# Mutating a nanobody against RsfS

The target is ribosomal silencing factor RsfS, from the Terrabacteria group.

Target sequence: MFTRNVYNLNMSKSTILENYARMVTDIASENLGEEIVLLDTGEISLFSEFSILITGQTDRHLESLSQKIMREMKKSGNKIHHKEGSGKTGWILLDYFGLSVHILLDEKRNNYDLESLWSSAKEIVRIH

Starting nanobody, numbered sequentially along the chain: QVQLVESGGGLVQAGDSLRLSCAASGRTSGLDGMGWFRQAPGKERERVASIRLDTGSTDYADSVKGRFTISRDNAKRTLYLQMNTLKPEDTAVYYCAASIFGFIGYWGQGTQVTVSS

This is the structural model for those sequences.
Amino acid sequence: MFTRNVYNLNMSKSTILENYARMVTDIASENLGEEIVLLDTGEISLFSEFSILITGQTDRHLESLSQKIMREMKKSGNKIHHKEGSGKTGWILLDYFGLSVHILLDEKRNNYDLESLWSSAKEIVRIH
Amino acid sequence: QVQLVESGGGLVQAGDSLRLSCAASGRTSGLDGMGWFRQAPGKERERVASIRLDTGSTDYADSVKGRFTISRDNAKRTLYLQMNTLKPEDTAVYYCAASIFGFIGYWGQGTQVTVSS
Repeated sequence: MFTRNVYNLNMSKSTILENYARMVTDIASENLGEEIVLLDTGEISLFSEFSILITGQTDRHLESLSQKIMREMKKSGNKIHHKEGSGKTGWILLDYFGLSVHILLDEKRNNYDLESLWSSAKEIVRIH
Repeated sequence: QVQLVESGGGLVQAGDSLRLSCAASGRTSGLDGMGWFRQAPGKERERVASIRLDTGSTDYADSVKGRFTISRDNAKRTLYLQMNTLKPEDTAVYYCAASIFGFIGYWGQGTQVTVSS
């Protein structure tokens, strides 16, 4: 787990973002998120070089995951830029300038039309 | 179904300005963002600028900050890229893109911008 050494001398912005992304995958795993995937999305996203997909079990679990991630990211000095969606919609997006976190119900994640949006992205990490 | 059509590309000299347009048509109500990518010969496609459609918030690649400005005309469903102080390294095919929930779902066909020294 990468922590406060993320700002080592001569680290690229991309490396710093990937380290925060890996921290988020760990937080999600520790809080019962499932099928956690870190994707390289620089060629398929307008806003994010990295994207994380996390499956939550219920509307309330999506909200709980989002709040825990936001709390821990804030402690690490990362202010959220944009938040979209809700537990009720089944899809929450947290945007951290170059890193996007998607927290979805299984139904939304496995929807055939939605899955095609990210299916070509390179997987960096997968946690079942 | 969204169609994106770019225009405004051309050949210009270093230091010149150029304005690209992207007309969006079709079912645009589901889009959450639009933006510009570019691809120079032999290089990977790179993000240039983006705008969130709900907030108007913009973001730019470091290489174009201060020189390029993204904007849109909501009434005409048109996205613009104002490119000032153009450099030879800005030479590329420029693509308009539109996204759904953070991922690109639609691309334009591209417009060539060539900047001579």

All structures and binding effects described here are computed predictions, not measurements.

## The CDRs and the target's 44–47 loop

Round 1 mutates the nanobody from G to Y at position 33, R to K at position 52 and G to R at position 102. The predicted effect is negative. R52 in CDR2 packs against target F47 and H82 and forms a salt bridge with target D95, whereas K52 holds no steady contact. Y33 and R102 both reach target F47, and R102 takes over the bridge but loses glycine's backbone hydrogen bond to target S45. These replacements apparently do not compensate, and the starting design stays.

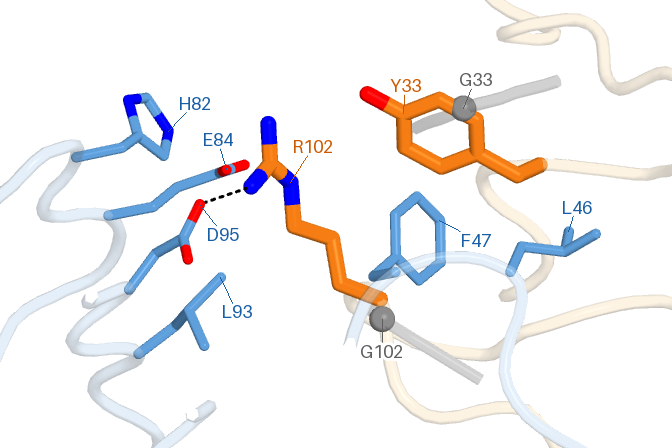
G to R at position 102 and G to Y at position 33 near target F47, L93 and D95, with old side chains gray, new ones orange and target residues blue. Throughout, dashed lines are the polar contacts of just the one model drawn; the description keeps to bonds found in a majority of the models.

Round 2 changes R to V at position 52 and I to V at position 104, and the result is expected to be a stronger binder. V52 touches only target F47, giving up the salt bridge. In CDR3, V104 keeps the backbone hydrogen bond and packing with target I44 but releases S45 and L46, while the binder's framework F37 gains contact with target E43 and S45. A smaller residue at 104 may let this loop settle against the framework, although neither mutation is tested alone. This becomes the best design so far.

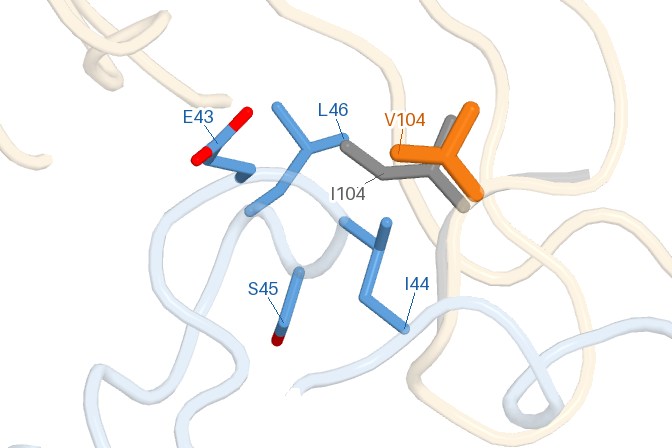
I to V at position 104, beside target E43, I44, S45 and L46.

Round 3 combines S to Y at position 50 with F to M at position 101. The calculation strongly disfavors the pair, which is discarded. No reliable bound structure emerges, so only the old contacts offer clues. Binder S50 packs against target L46 and hydrogen-bonds to its backbone, a close fit that tyrosine could disrupt. Binder F101 lies against target W91, L114 and L117.

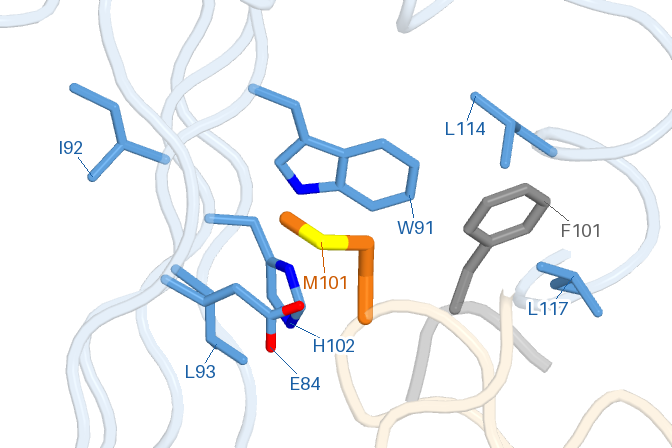
F to M at position 101, with target E84, W91, L114 and L117.

In round 4, F to L at position 103 and V to I at position 104 give a much poorer predicted binder. Again the model cannot place the nanobody with confidence. Binder F103 normally fills a largely hydrophobic pocket that includes target I44, H102, L117 and W118. Since I104 merely restores the starting residue, the lost ring is the likelier cause. Neither mutation is kept.

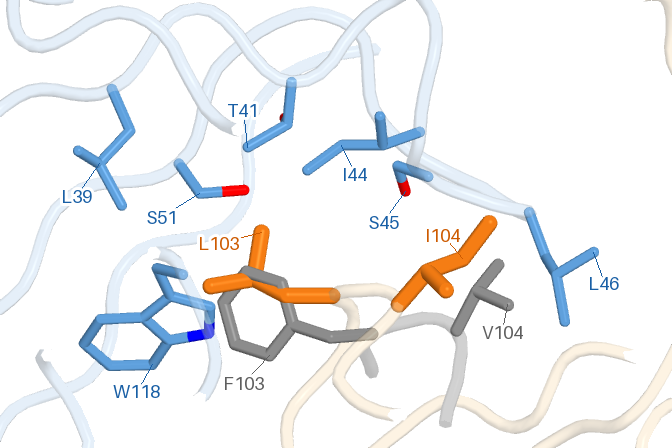
F to L at position 103 and V to I at position 104, near target I44, S45, L46 and W118.

Round 5 brings M to K at position 34, V to R at position 52 and F to M at position 101, a set favored by the calculation. The restored R52 packs on target F47 and H82 and now forms salt bridges with both E84 and D95, a natural match for its positive charge. M101 stays on target W91 and trades L114 and L117 for E84. Position 34 only grazes target L46, before and after. Credit cannot be divided, but methionine at 101 is evidently acceptable here, which points to Y50 as the problem in round 3. All three mutations join V104 in the best design so far.

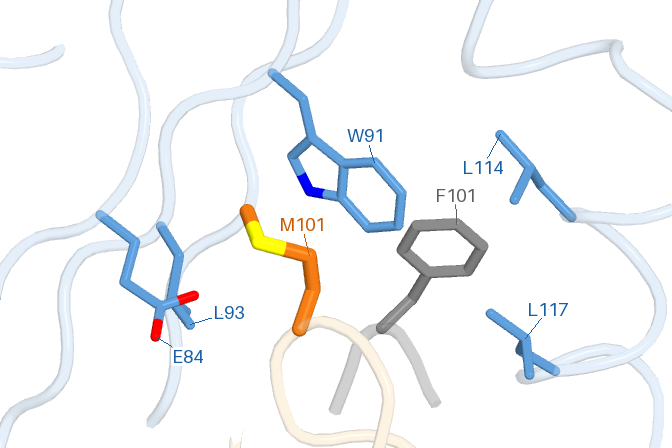
F to M at position 101, among target E84, W91, L93, L114 and L117.

## CDR1 and CDR2 around target F47 and E84

Round 6 changes G to L at position 35 and D to I at position 59. The predicted effect is strongly negative, and both are dropped. The variant has no dependable docked structure. Binder G35 only brushes target L46 and binder D59 has no lasting contact, so lost interactions explain little. Leucine may simply not fit in the space left by glycine.

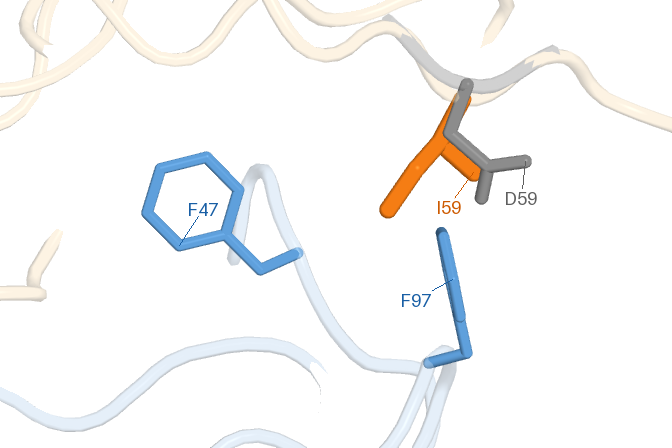
D to I at position 59 near target F47 and F97, with the variant laid onto the earlier design's pose.

Round 7 makes a single mutation, D to S at position 32, which is expected to give a far weaker binder. D32 in CDR1 packs against target F47 and E84, despite sharing the latter's negative charge. Serine removes that apparent repulsion but scarcely reaches F47, and binder M101 also loses target E84. The aspartate's packing, or its influence on loop shape, seems to outweigh the charge mismatch. D32 stays.

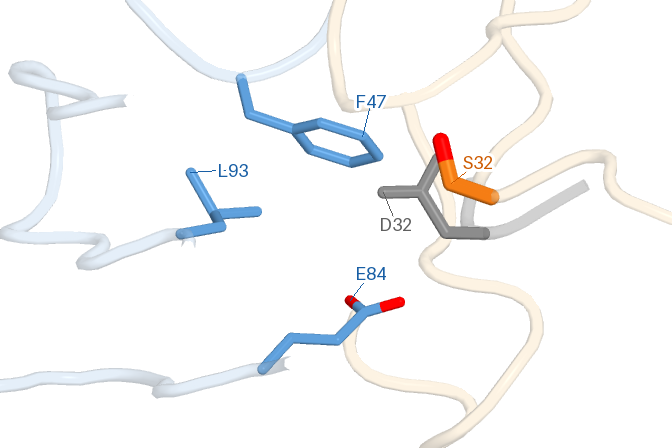
D to S at position 32, with target F47, E84 and L93.

Round 8, R to L at position 52, is disfavored by the calculation. Leucine still packs on target F47 and H82 but cannot form salt bridges with E84 and D95. This suggests that the charge contributes, and that round 2 may have improved in spite of losing it. R52 is retained.

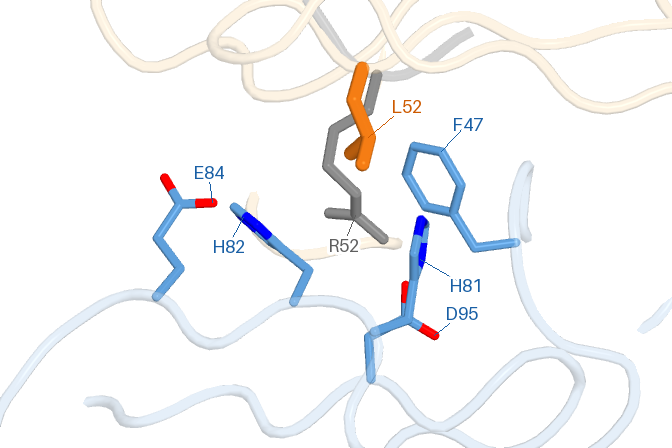
R to L at position 52, facing target F47, H82, E84 and D95.

Round 9 pairs D to E at position 32 with D to G at position 54, yielding a much poorer predicted binder. The longer E32 remains near the negative charge of target E84 but loses its packing there and on F47. G54 removes another like-charge approach to E84 and makes no steady contact. In CDR3, S99 and G102 lose interactions with target L46. Either mutation could be responsible, and neither is carried forward.

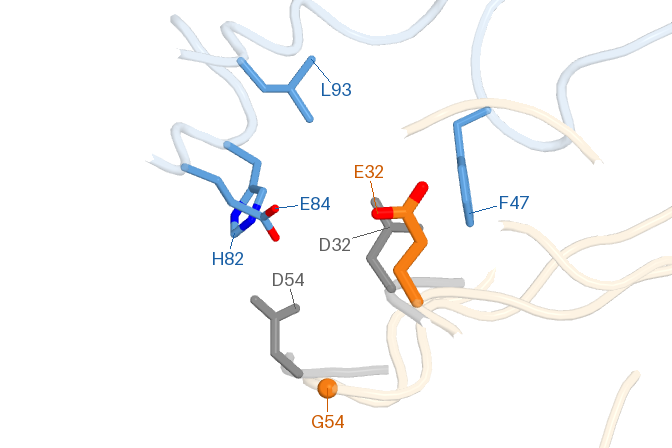
D to E at position 32 and D to G at position 54, near target F47, H82 and E84.

## The pocket by target W118 and the surface by H81

Round 10 changes D to A at position 54 and F to L at position 103. The calculation strongly disfavors this variant, and it is set aside. L103 keeps target I44 and W118 and touches T41 and S45, but no longer reaches S51, H102 or L117. Any relief from removing the negative charge of binder D54 near target E84 is apparently too small to offset a less well filled pocket.

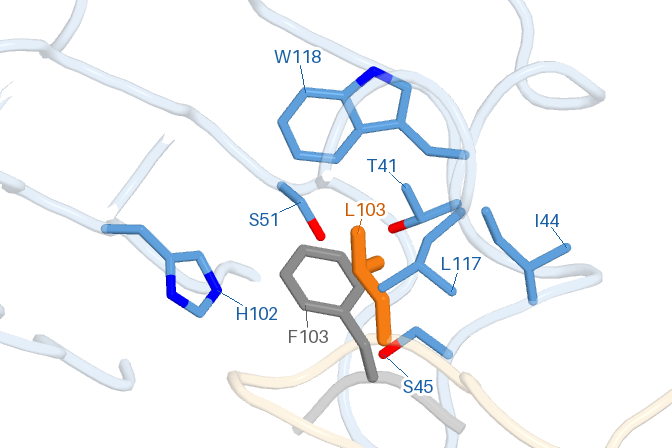
F to L at position 103, among target I44, S51, H102, L117 and W118.

Round 11, T to Q at position 55, leaves predicted binding about the same. Both side chains barely reach target H82, consistent with a peripheral position in CDR2. T55 remains.

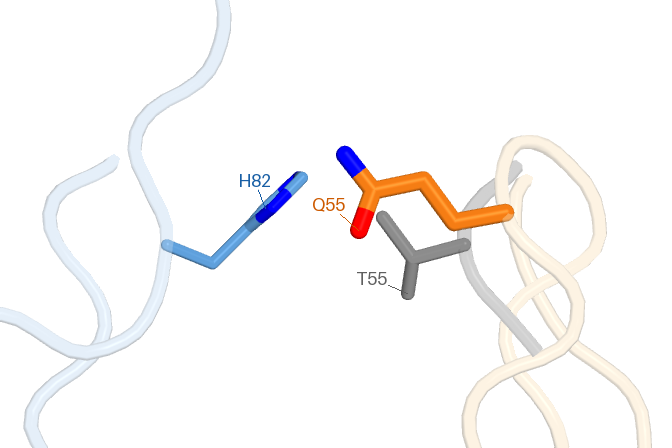
T to Q at position 55, next to target H82.

Round 12 introduces I to L at position 51, S to R at position 57 and I to Y at position 100. Together they are expected to make a weaker binder. R57 packs on target H81, which serine only skims, and L51 just brushes target F47. Meanwhile Y100 loses most of isoleucine's hydrophobic contact with target L117. That loss may matter, but the effects cannot be separated, and all three are dropped.

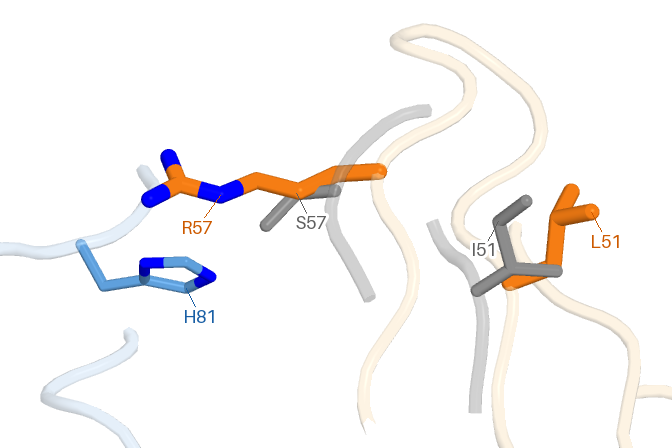
S to R at position 57 and I to L at position 51, shown with target H81.

In round 13, S to F at position 57 has a positive predicted effect. The phenylalanine packs against target H81 and F97, with no other contacts changing. A ring suits these aromatic neighbors and plausibly covers surface that serine leaves unused. F57 joins the best design so far.

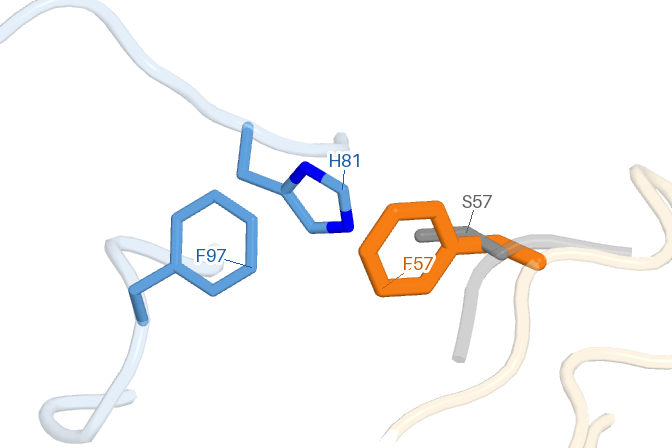
S to F at position 57, beside target H81 and F97.

Round 14 tests F to L at position 103 by itself, and the variant is a far poorer predicted binder. F103 contacts target I44, S51, L53, W91, H102, L117 and W118. Of these, leucine keeps only W118, touching T41 and S45 instead. Hydrophobicity alone appears insufficient: the pocket seems to need the ring's size and flat shape. This mutation could also account for rounds 4 and 10, and F103 stays.

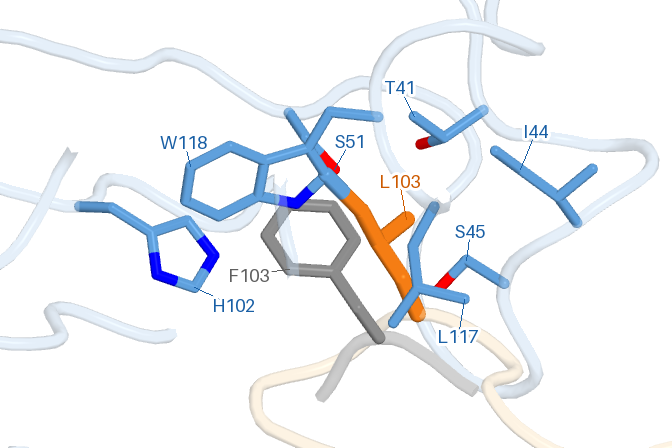
F to L at position 103, with target T41, S45, H102, L117 and W118.

## Around target D95 and the neighboring loops

Round 15, R to Y at position 52, is strongly disfavored by the calculation. Tyrosine packs on target F47, H82, E84 and L93 and hydrogen-bonds to D95, but the salt bridges disappear. Binder D54 also loses its hydrogen bond to target H82, and binder F57 loses target F97. A rigid, neutral ring seems both to miss the charge pairing and to disturb its neighbors. R52 stays.

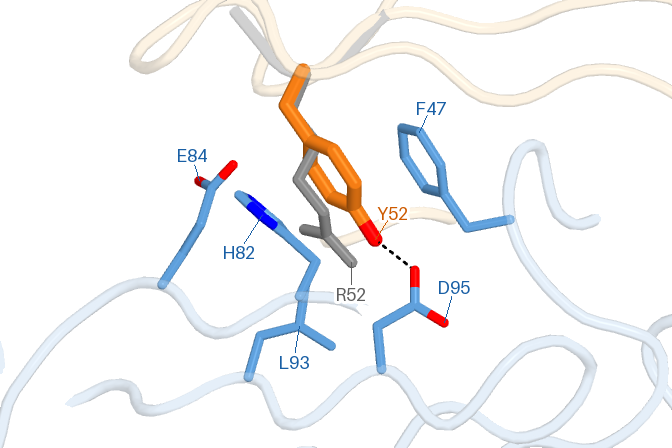
R to Y at position 52 near target F47, H82, E84 and D95, with the old binder laid onto the new pose.

Round 16 changes K to Y at position 34, T to S at position 55 and G to N at position 102. The predicted effect is neutral. Positions 34 and 55 have little contact either way. N102 packs on target F47 and L93 and hydrogen-bonds to target D95 and S100, but glycine's backbone bond to target L46 is lost, as is binder R52's bridge to target E84. Gains and losses may cancel, and the best design so far is unchanged.

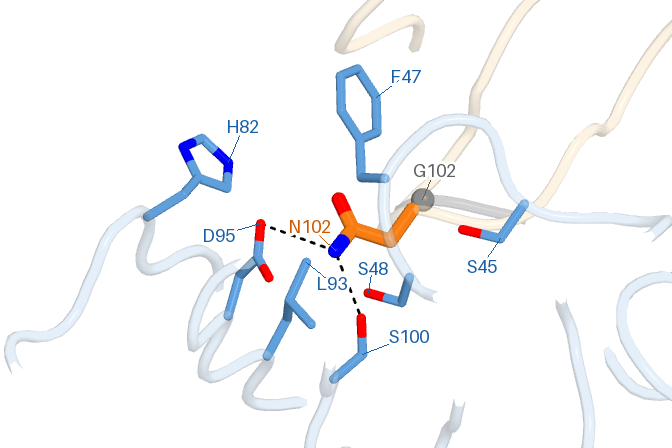
G to N at position 102, with target S45, F47, L93, D95 and S100.

With S to W at position 99 and F to I at position 103, round 17 is expected to produce a much weaker binder. No trustworthy complex is found. Tryptophan may crowd target L46, against which the small S99 rests, while isoleucine, like leucine, lacks the ring that fills the pocket. Both mutations are discarded.

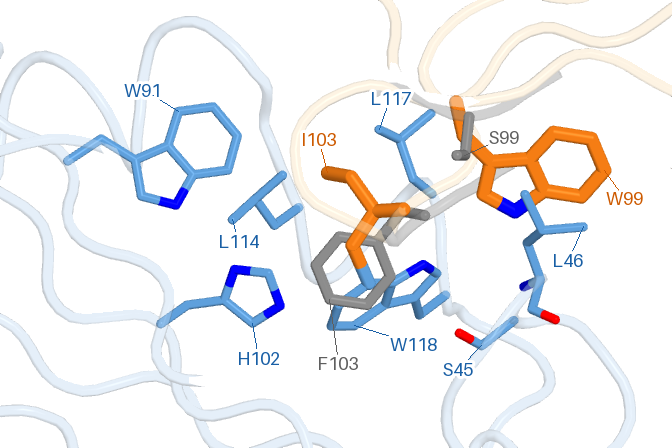
F to I at position 103 and S to W at position 99, near target L46, W91, L117 and W118.

Round 18 revisits D to S at position 32, now with F57 present. The predicted effect is again strongly negative. Serine loses aspartate's packing on target F47 and E84, and binder R52 loses its salt bridge to E84. D32 may help organize this patch, and it is kept.

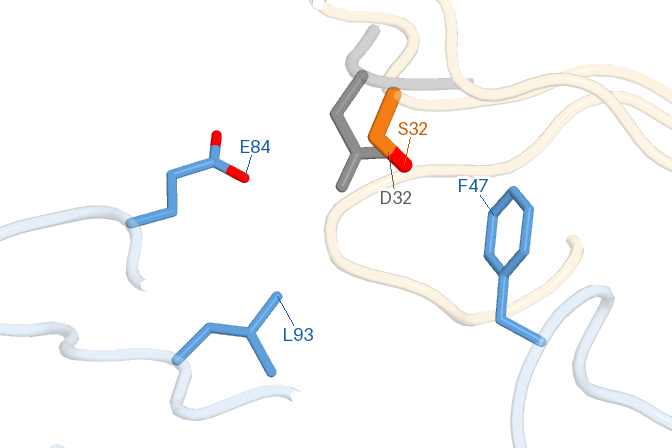
D to S at position 32, near target F47, E84 and L93.

## The interface as a whole

The best design overall comes from round 13 and is a far better predicted binder than the start, with a confidently modelled interface. It carries M to K at position 34, S to F at position 57, F to M at position 101 and I to V at position 104.

Final sequence: QVQLVESGGGLVQAGDSLRLSCAASGRTSGLDGKGWFRQAPGKERERVASIRLDTGFTDYADSVKGRFTISRDNAKRTLYLQMNTLKPEDTAVYYCAASIMGFVGYWGQGTQVTVSS

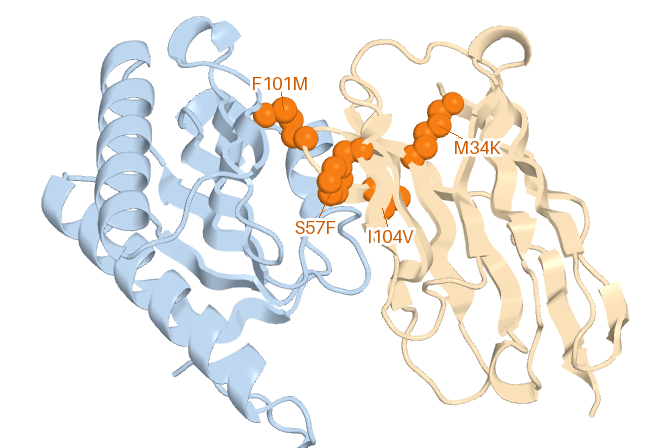
The whole final complex, with the target pale blue, the binder pale orange and side chains that differ from the start as orange spheres.

The predictions favor three side chains on the binder's CDR2 and CDR3 most clearly: phenylalanine at 103 in the pocket by target W118, arginine at 52 against target E84 and D95, and phenylalanine at 57 on target H81 and F97. They also favor aspartate at 32, despite its acidic neighbor on the target.

The target's 44–47 loop is held by backbone hydrogen bonds involving binder S50, G102 and V104, with binder F37, R47 and S99 packing on target L46. Small residues at binder positions 35, 50 and 99 look safest, though bulky ones were only tried alongside other mutations. V104 and M101 likewise have support only in combination, and positions 34 and 55 appear tolerant.

The predictions argue against swapping the ring at 103 for an aliphatic side chain, neutralizing position 52, or replacing D32 just to remove a like charge. They favor extra bulk where it reaches unused target surface without displacing existing contacts.